The target was a ribosomal protein eL8/eL30/eS12/Gadd45 domain-containing protein.

Target sequence: MTKDKVLRLIGLAMKAGKVVSGEFSVEKCIKSGKAKLVIVAADASENTKKKFEDKCKFYNVPILIYSTKEDLGIALGKGLRSSMTLTEDGFKNAILKITEE

Starting nanobody, numbered sequentially: EVQLVESGGGLVQPGGSLRLSCAASGRTSSIGYMAWFRQAPGQEREFVAGIRIDFGGTLYADSVRGRFTNSRDNSKNTLYLQMNSLRAEDTAVYYCAAGLKVFVRGLRLPSSYDYWGQGTLVTVSS

All structures and outcomes reported here came from computation, and no affinity was measured.

The first candidate carried L107W in CDR3, and its predicted grip on the target was looser than that of the starting design. The original leucine had made no steady contact, and the tryptophan variant could not be placed reliably on the target. The contacts therefore left the loss unexplained.

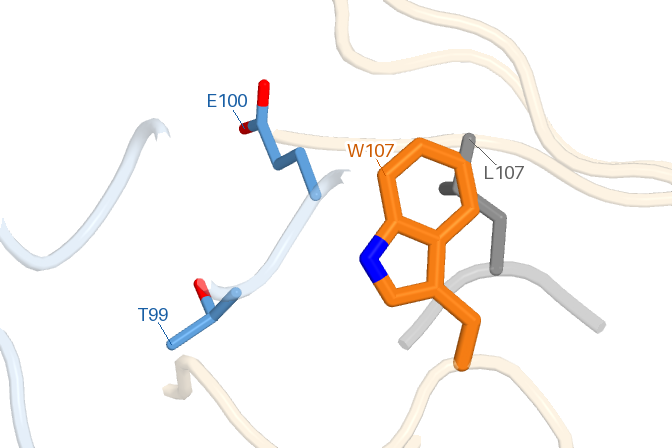
L107W beside target T99 and E100, with the old side chain gray, the new one orange and target residues blue. Only one of the repeated predictions is pictured each time, with dashes for its possible hydrogen bonds; the text goes by what most predictions agree on, which may be fewer bonds.

R52N and F55D, paired in CDR2, were computed to be negative for binding. Binder R52 had rested against target E100, and binder F55 against target L96; the variant had no dependable pose. Removing a positive charge near a glutamate and putting a carboxylate near a leucine were both plausible costs.

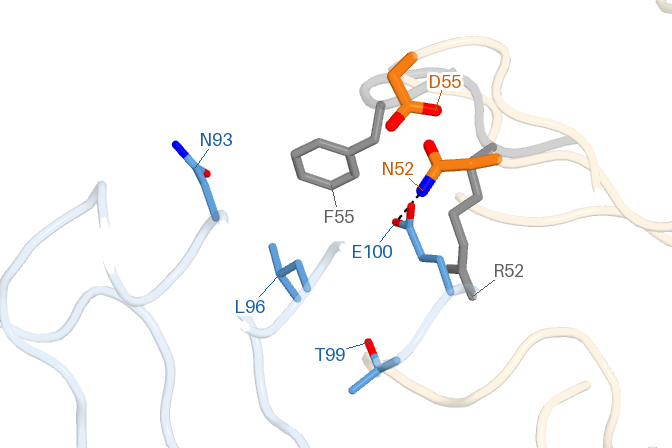
R52N and F55D with target N93, L96, T99 and E100.

With V102W in CDR3, the binder was predicted to be a looser partner. The valine had packed against target C56, K57 and V61 while its backbone hydrogen-bonded to target I63. No reliable pose emerged with tryptophan, whose large ring may not have fitted so close to the target's backbone.

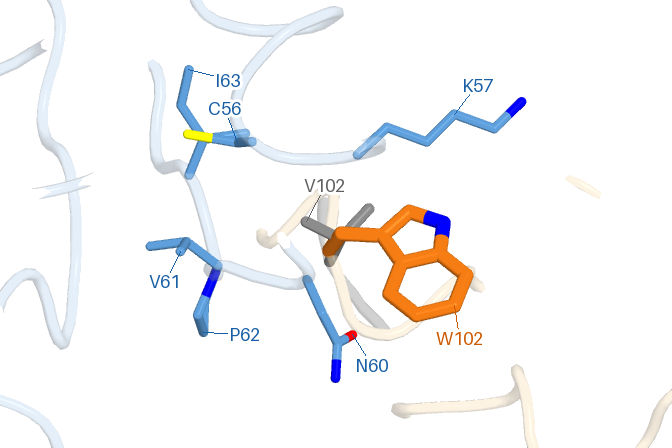
V102W with target C56, K57, V61 and I63.

The V102T and F103Y candidate had a weaker modelled grip than the incumbent, still the starting design. Binder F103 had lain against target E53 and I63, next to the site filled by V102, but the variant's placement was uncertain. Each edit added a hydroxyl, which can be costly to bury, and their effects could not be separated.

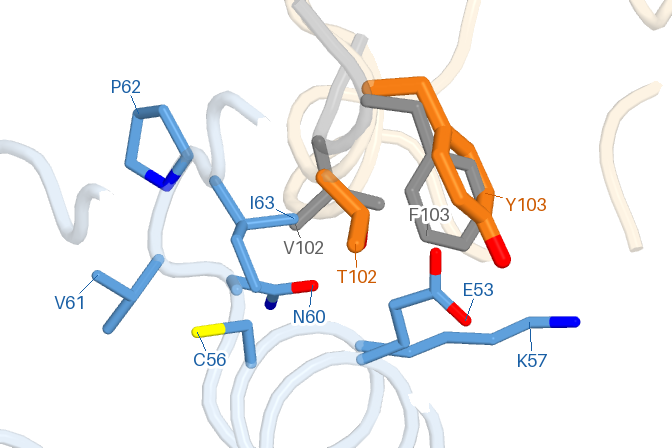
V102T and F103Y with target E53, C56, K57 and I63.

G56D with V102M lowered computed binding. Binder G56 in CDR2 had no steady contact, whereas methionine replaced the compact valine at target C56, K57 and V61 with a long, flexible chain. With no trustworthy pose, neither edit could be singled out.

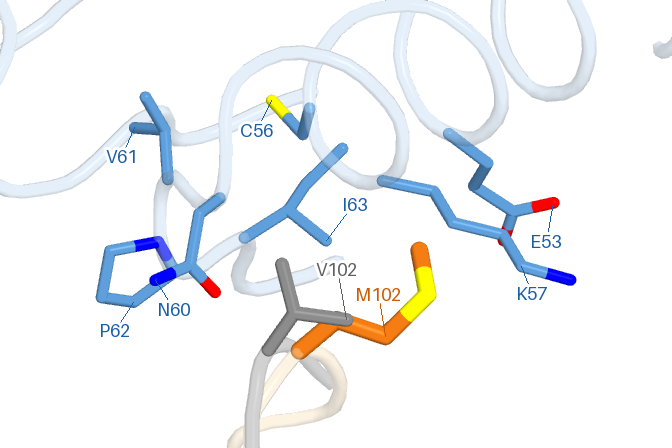
V102M with target E53, C56, K57 and V61.

F103I was predicted to make the binder a looser partner. The phenylalanine's packing on target E53 and I63 gave way to an unresolved binding mode. Isoleucine is also hydrophobic, so the ring's shape or reach probably mattered.

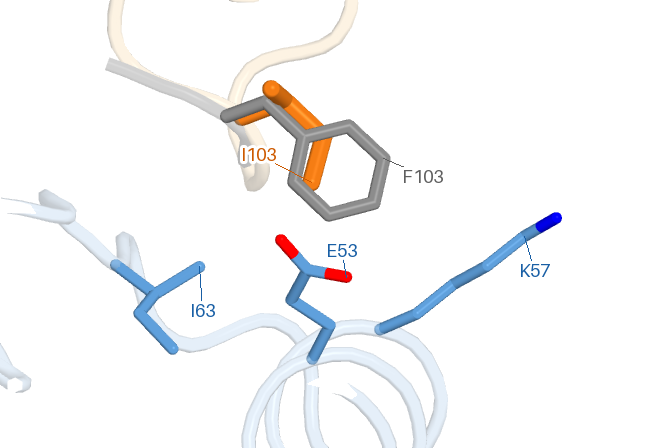
F103I with target E53, K57 and I63.

The next candidate combined G106K and L107W in CDR3, and its predicted grip was far tighter. Neither original residue had held a steady contact. Binder W107 now packed on target E100 and formed a backbone-to-backbone hydrogen bond with it, while binder K106 grazed the target's C-terminal residues, I98 to E101. Binder R52 went from packing on target E100 to a salt bridge with it, although binder V102 lost contact with target V61.

Since L107W alone had been unfavorable, the gain required G106K, either by itself or in concert with the tryptophan. Lysine may have complemented the acidic terminus, or replacing glycine may have steadied the loop. This candidate became the incumbent.

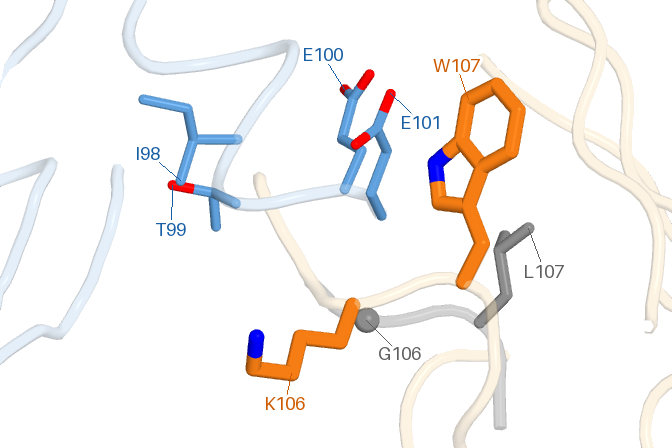
G106K and L107W with target I98, T99, E100 and E101.

V102Y was computed to be strongly negative for binding. The backbone hydrogen bond to target I63 and the contact with K57 survived, but tyrosine touched target N60 in place of C56. The ring apparently could not settle where valine had sat.

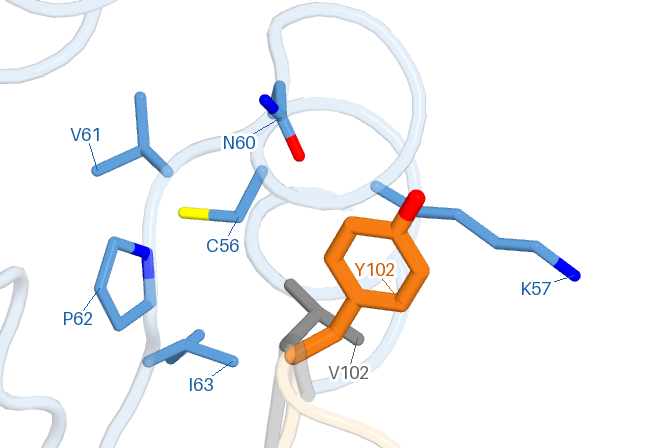
V102Y with target C56, K57, N60 and I63.

With G57R in CDR2, the binder was predicted to be a tighter partner. Glycine had offered no steady contact, whereas arginine formed a salt bridge with target E100, already engaged by binder R52 and W107. Its long, positively charged side chain appeared well suited to this acidic end of the target. The edit joined G106K and L107W in the incumbent.

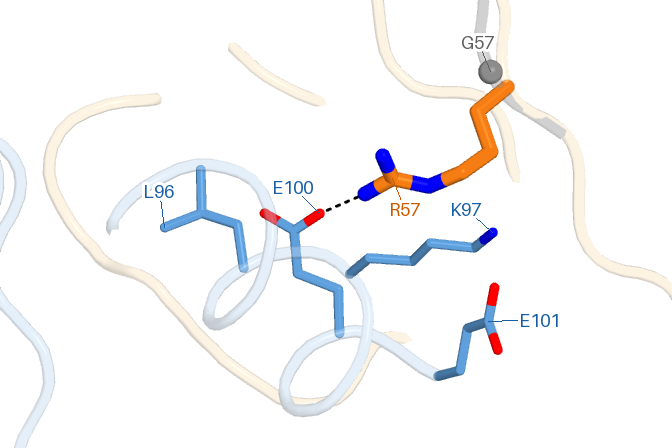
G57R with target L96, K97, E100 and E101.

The D54E candidate's modelled grip was about the same as the incumbent's. Neither acid at this CDR2 position made a steady target contact, so the extra methylene apparently reached nothing useful. The edit was not retained.

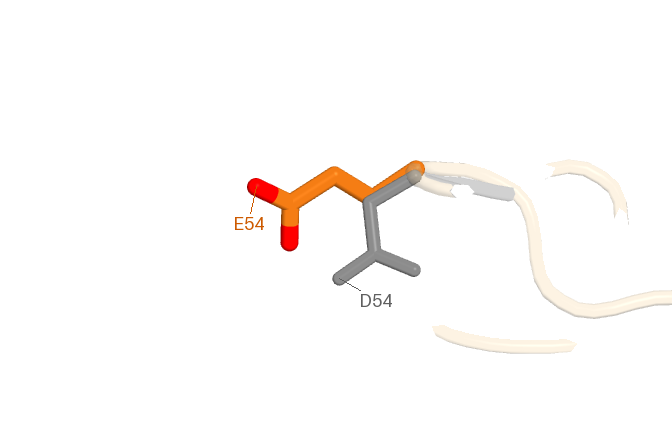
D54E, with no target residue near enough to be drawn.

F55N in CDR2 with L100F in CDR3 left computed binding essentially flat, and the incumbent stood. Neither binder position engaged the target steadily before or after the edits. F55 had touched target L96 in the starting design but no longer did so in the incumbent, which may explain why its ring was dispensable.

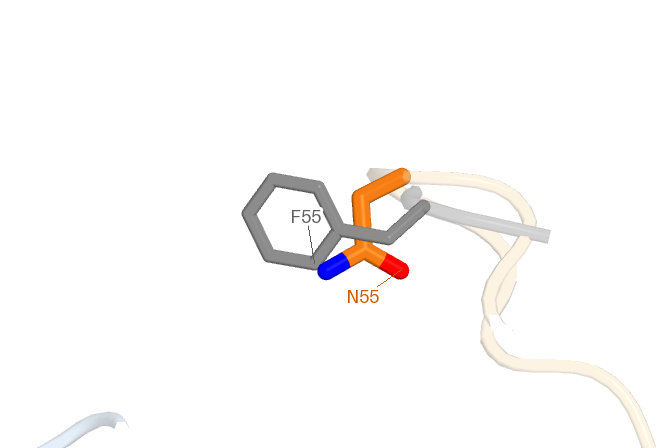
F55N, with no target residue within drawing range.

V104I in CDR3 was predicted to leave the binder a largely unchanged partner. Like valine, isoleucine hydrogen-bonded through its backbone to target I63 and packed on target I63, L64 and L96. It exchanged contact with target T99 for P62 and E100. This hydrophobic patch seemed to accept a slightly larger β-branched side chain without rewarding it, and valine was kept.

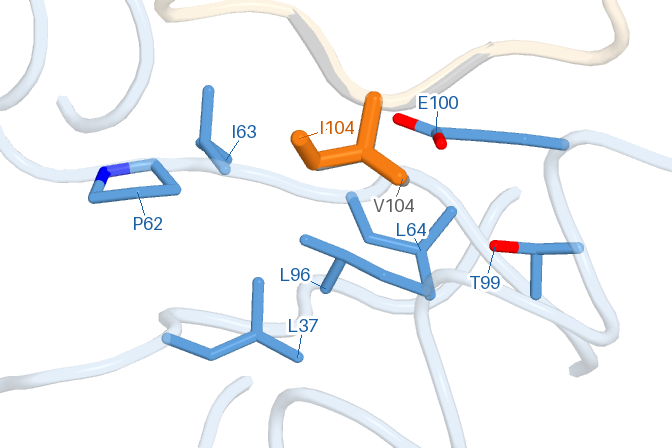
V104I with target P62, I63, L64, L96, T99 and E100.

The K106D candidate had a far looser predicted grip. Lysine had only brushed target T99 and E100, and aspartate made no steady contact. The larger changes lay elsewhere: target E100 lost its salt bridge to binder R57 and its backbone hydrogen bond to binder W107, although binder V102 regained target V61. A negative charge here probably repelled the acidic terminus, showing how a lightly contacting residue could still matter.

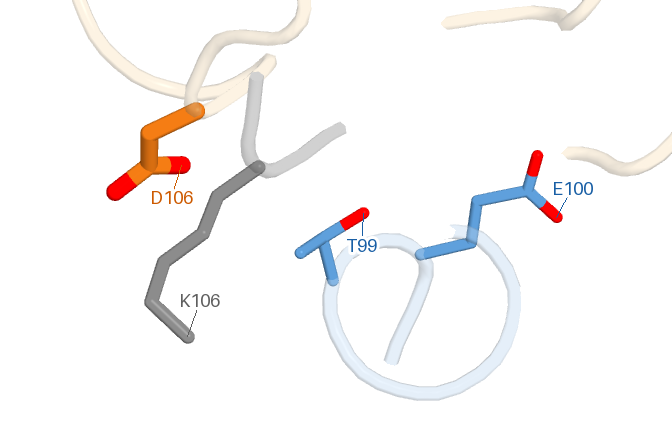
K106D with target T99 and E100.

V102L sharply reduced computed binding. Leucine kept the packing on target C56 and K57 and the backbone hydrogen bond to target I63, and added packing on I63. Binder R57 also gained contact with target K97. However, binder F103 lost target K57, and binder V104 stopped packing on target I63. Even a modest enlargement at position 102 seemed to dislodge the neighboring side chains.

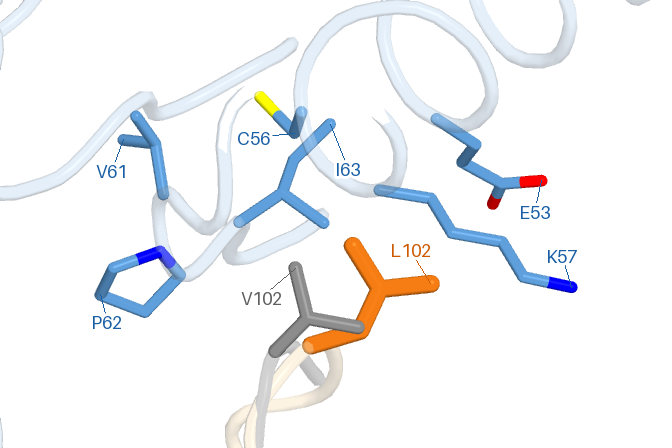
V102L with target C56, K57, V61 and I63.

With V104M and K106Y together, the binder was predicted to be a much looser partner. Valine had covered target I63, L64, L96 and T99, with lysine at the edge of target T99 and E100; the variant could not be positioned with confidence. Loss of β-branching, loss of positive charge, or both could have been responsible.

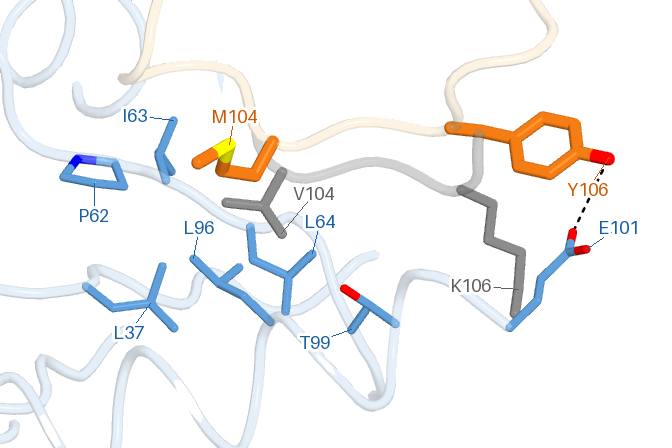
V104M and K106Y with target I63, L64, L96, T99 and E101.

The candidate bearing F103L and R108E in CDR3 had a far weaker modelled grip. Leucine kept the phenylalanine's contacts with target E53 and K57 but not I63. Arginine had skimmed target E101, whereas glutamate made no steady contact. Binder V102 shifted from target C56 to N60, V104 lost target T99, and W107 lost its hydrogen bond to target E100, while binder L100 picked up target K57. Both reduced packing and charge repulsion were plausible causes, and neither was isolated.

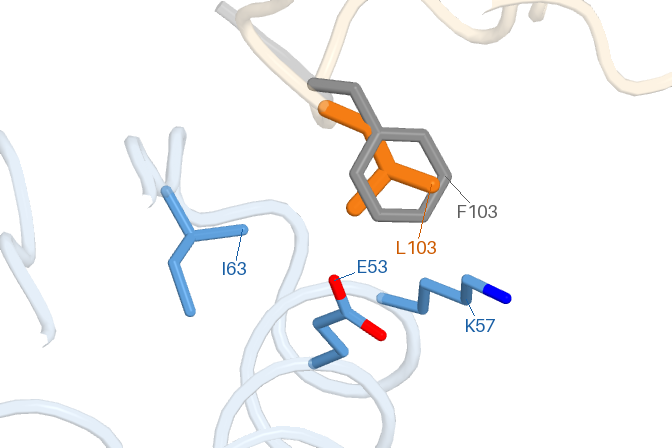
F103L with target E53, K57 and I63.

F103V was computed to be negative for binding. Valine retained none of the ring's contacts with target E53, K57 and I63, and binder V104 lost its hydrogen bond to target I63 and its packing on target I63 and T99. New contacts joined binder S29 to target N60, binder D54 to target K92 and binder F55 to target N93. These suggested a shifted pose that did not make up for the missing ring.

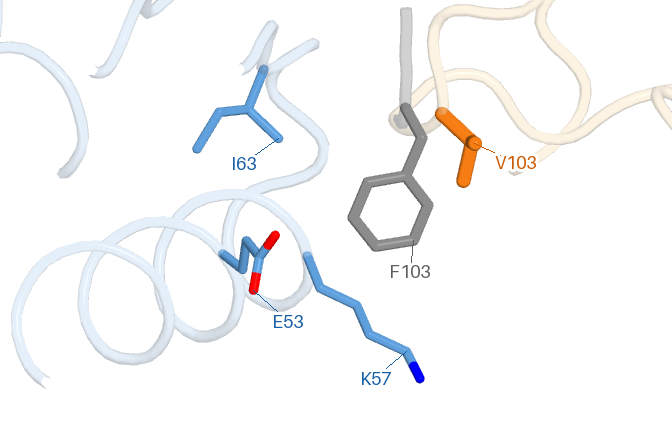
F103V with target E53, K57 and I63.

The best design overall carried G57R, G106K and L107W. It was predicted to bind far better than the starting design, with moderate confidence in the modelled interface.

Final sequence: EVQLVESGGGLVQPGGSLRLSCAASGRTSSIGYMAWFRQAPGQEREFVAGIRIDFGRTLYADSVRGRFTNSRDNSKNTLYLQMNSLRAEDTAVYYCAAGLKVFVRKWRLPSSYDYWGQGTLVTVSS

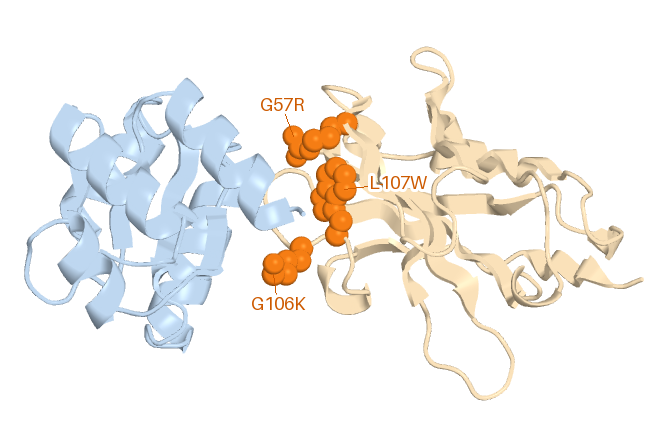
The final complex, with the target pale blue, the binder pale orange and side chains that differ from the start as orange spheres.

The predictions favored a CDR3 that paired with the target's strand at I63 through the backbones of binder residues 102 and 104. Position 102 was best served by compact valine against target C56 and K57, and position 103 by phenylalanine across target E53, K57 and I63. Position 104 accepted valine or isoleucine on the patch formed by target I63, L64 and L96.

They also favored positive charge around the target's acidic terminus: binder R52 and R57 bridging to target E100, with binder K106 nearby. In that setting, binder W107 packed on and hydrogen-bonded to target E100, and binder L59 rested on target E101. The edits to avoid, by these predictions, were larger side chains at binder position 102, aliphatic replacements for the ring at 103, an acid at 106, and tryptophan at 107 while 106 remained glycine.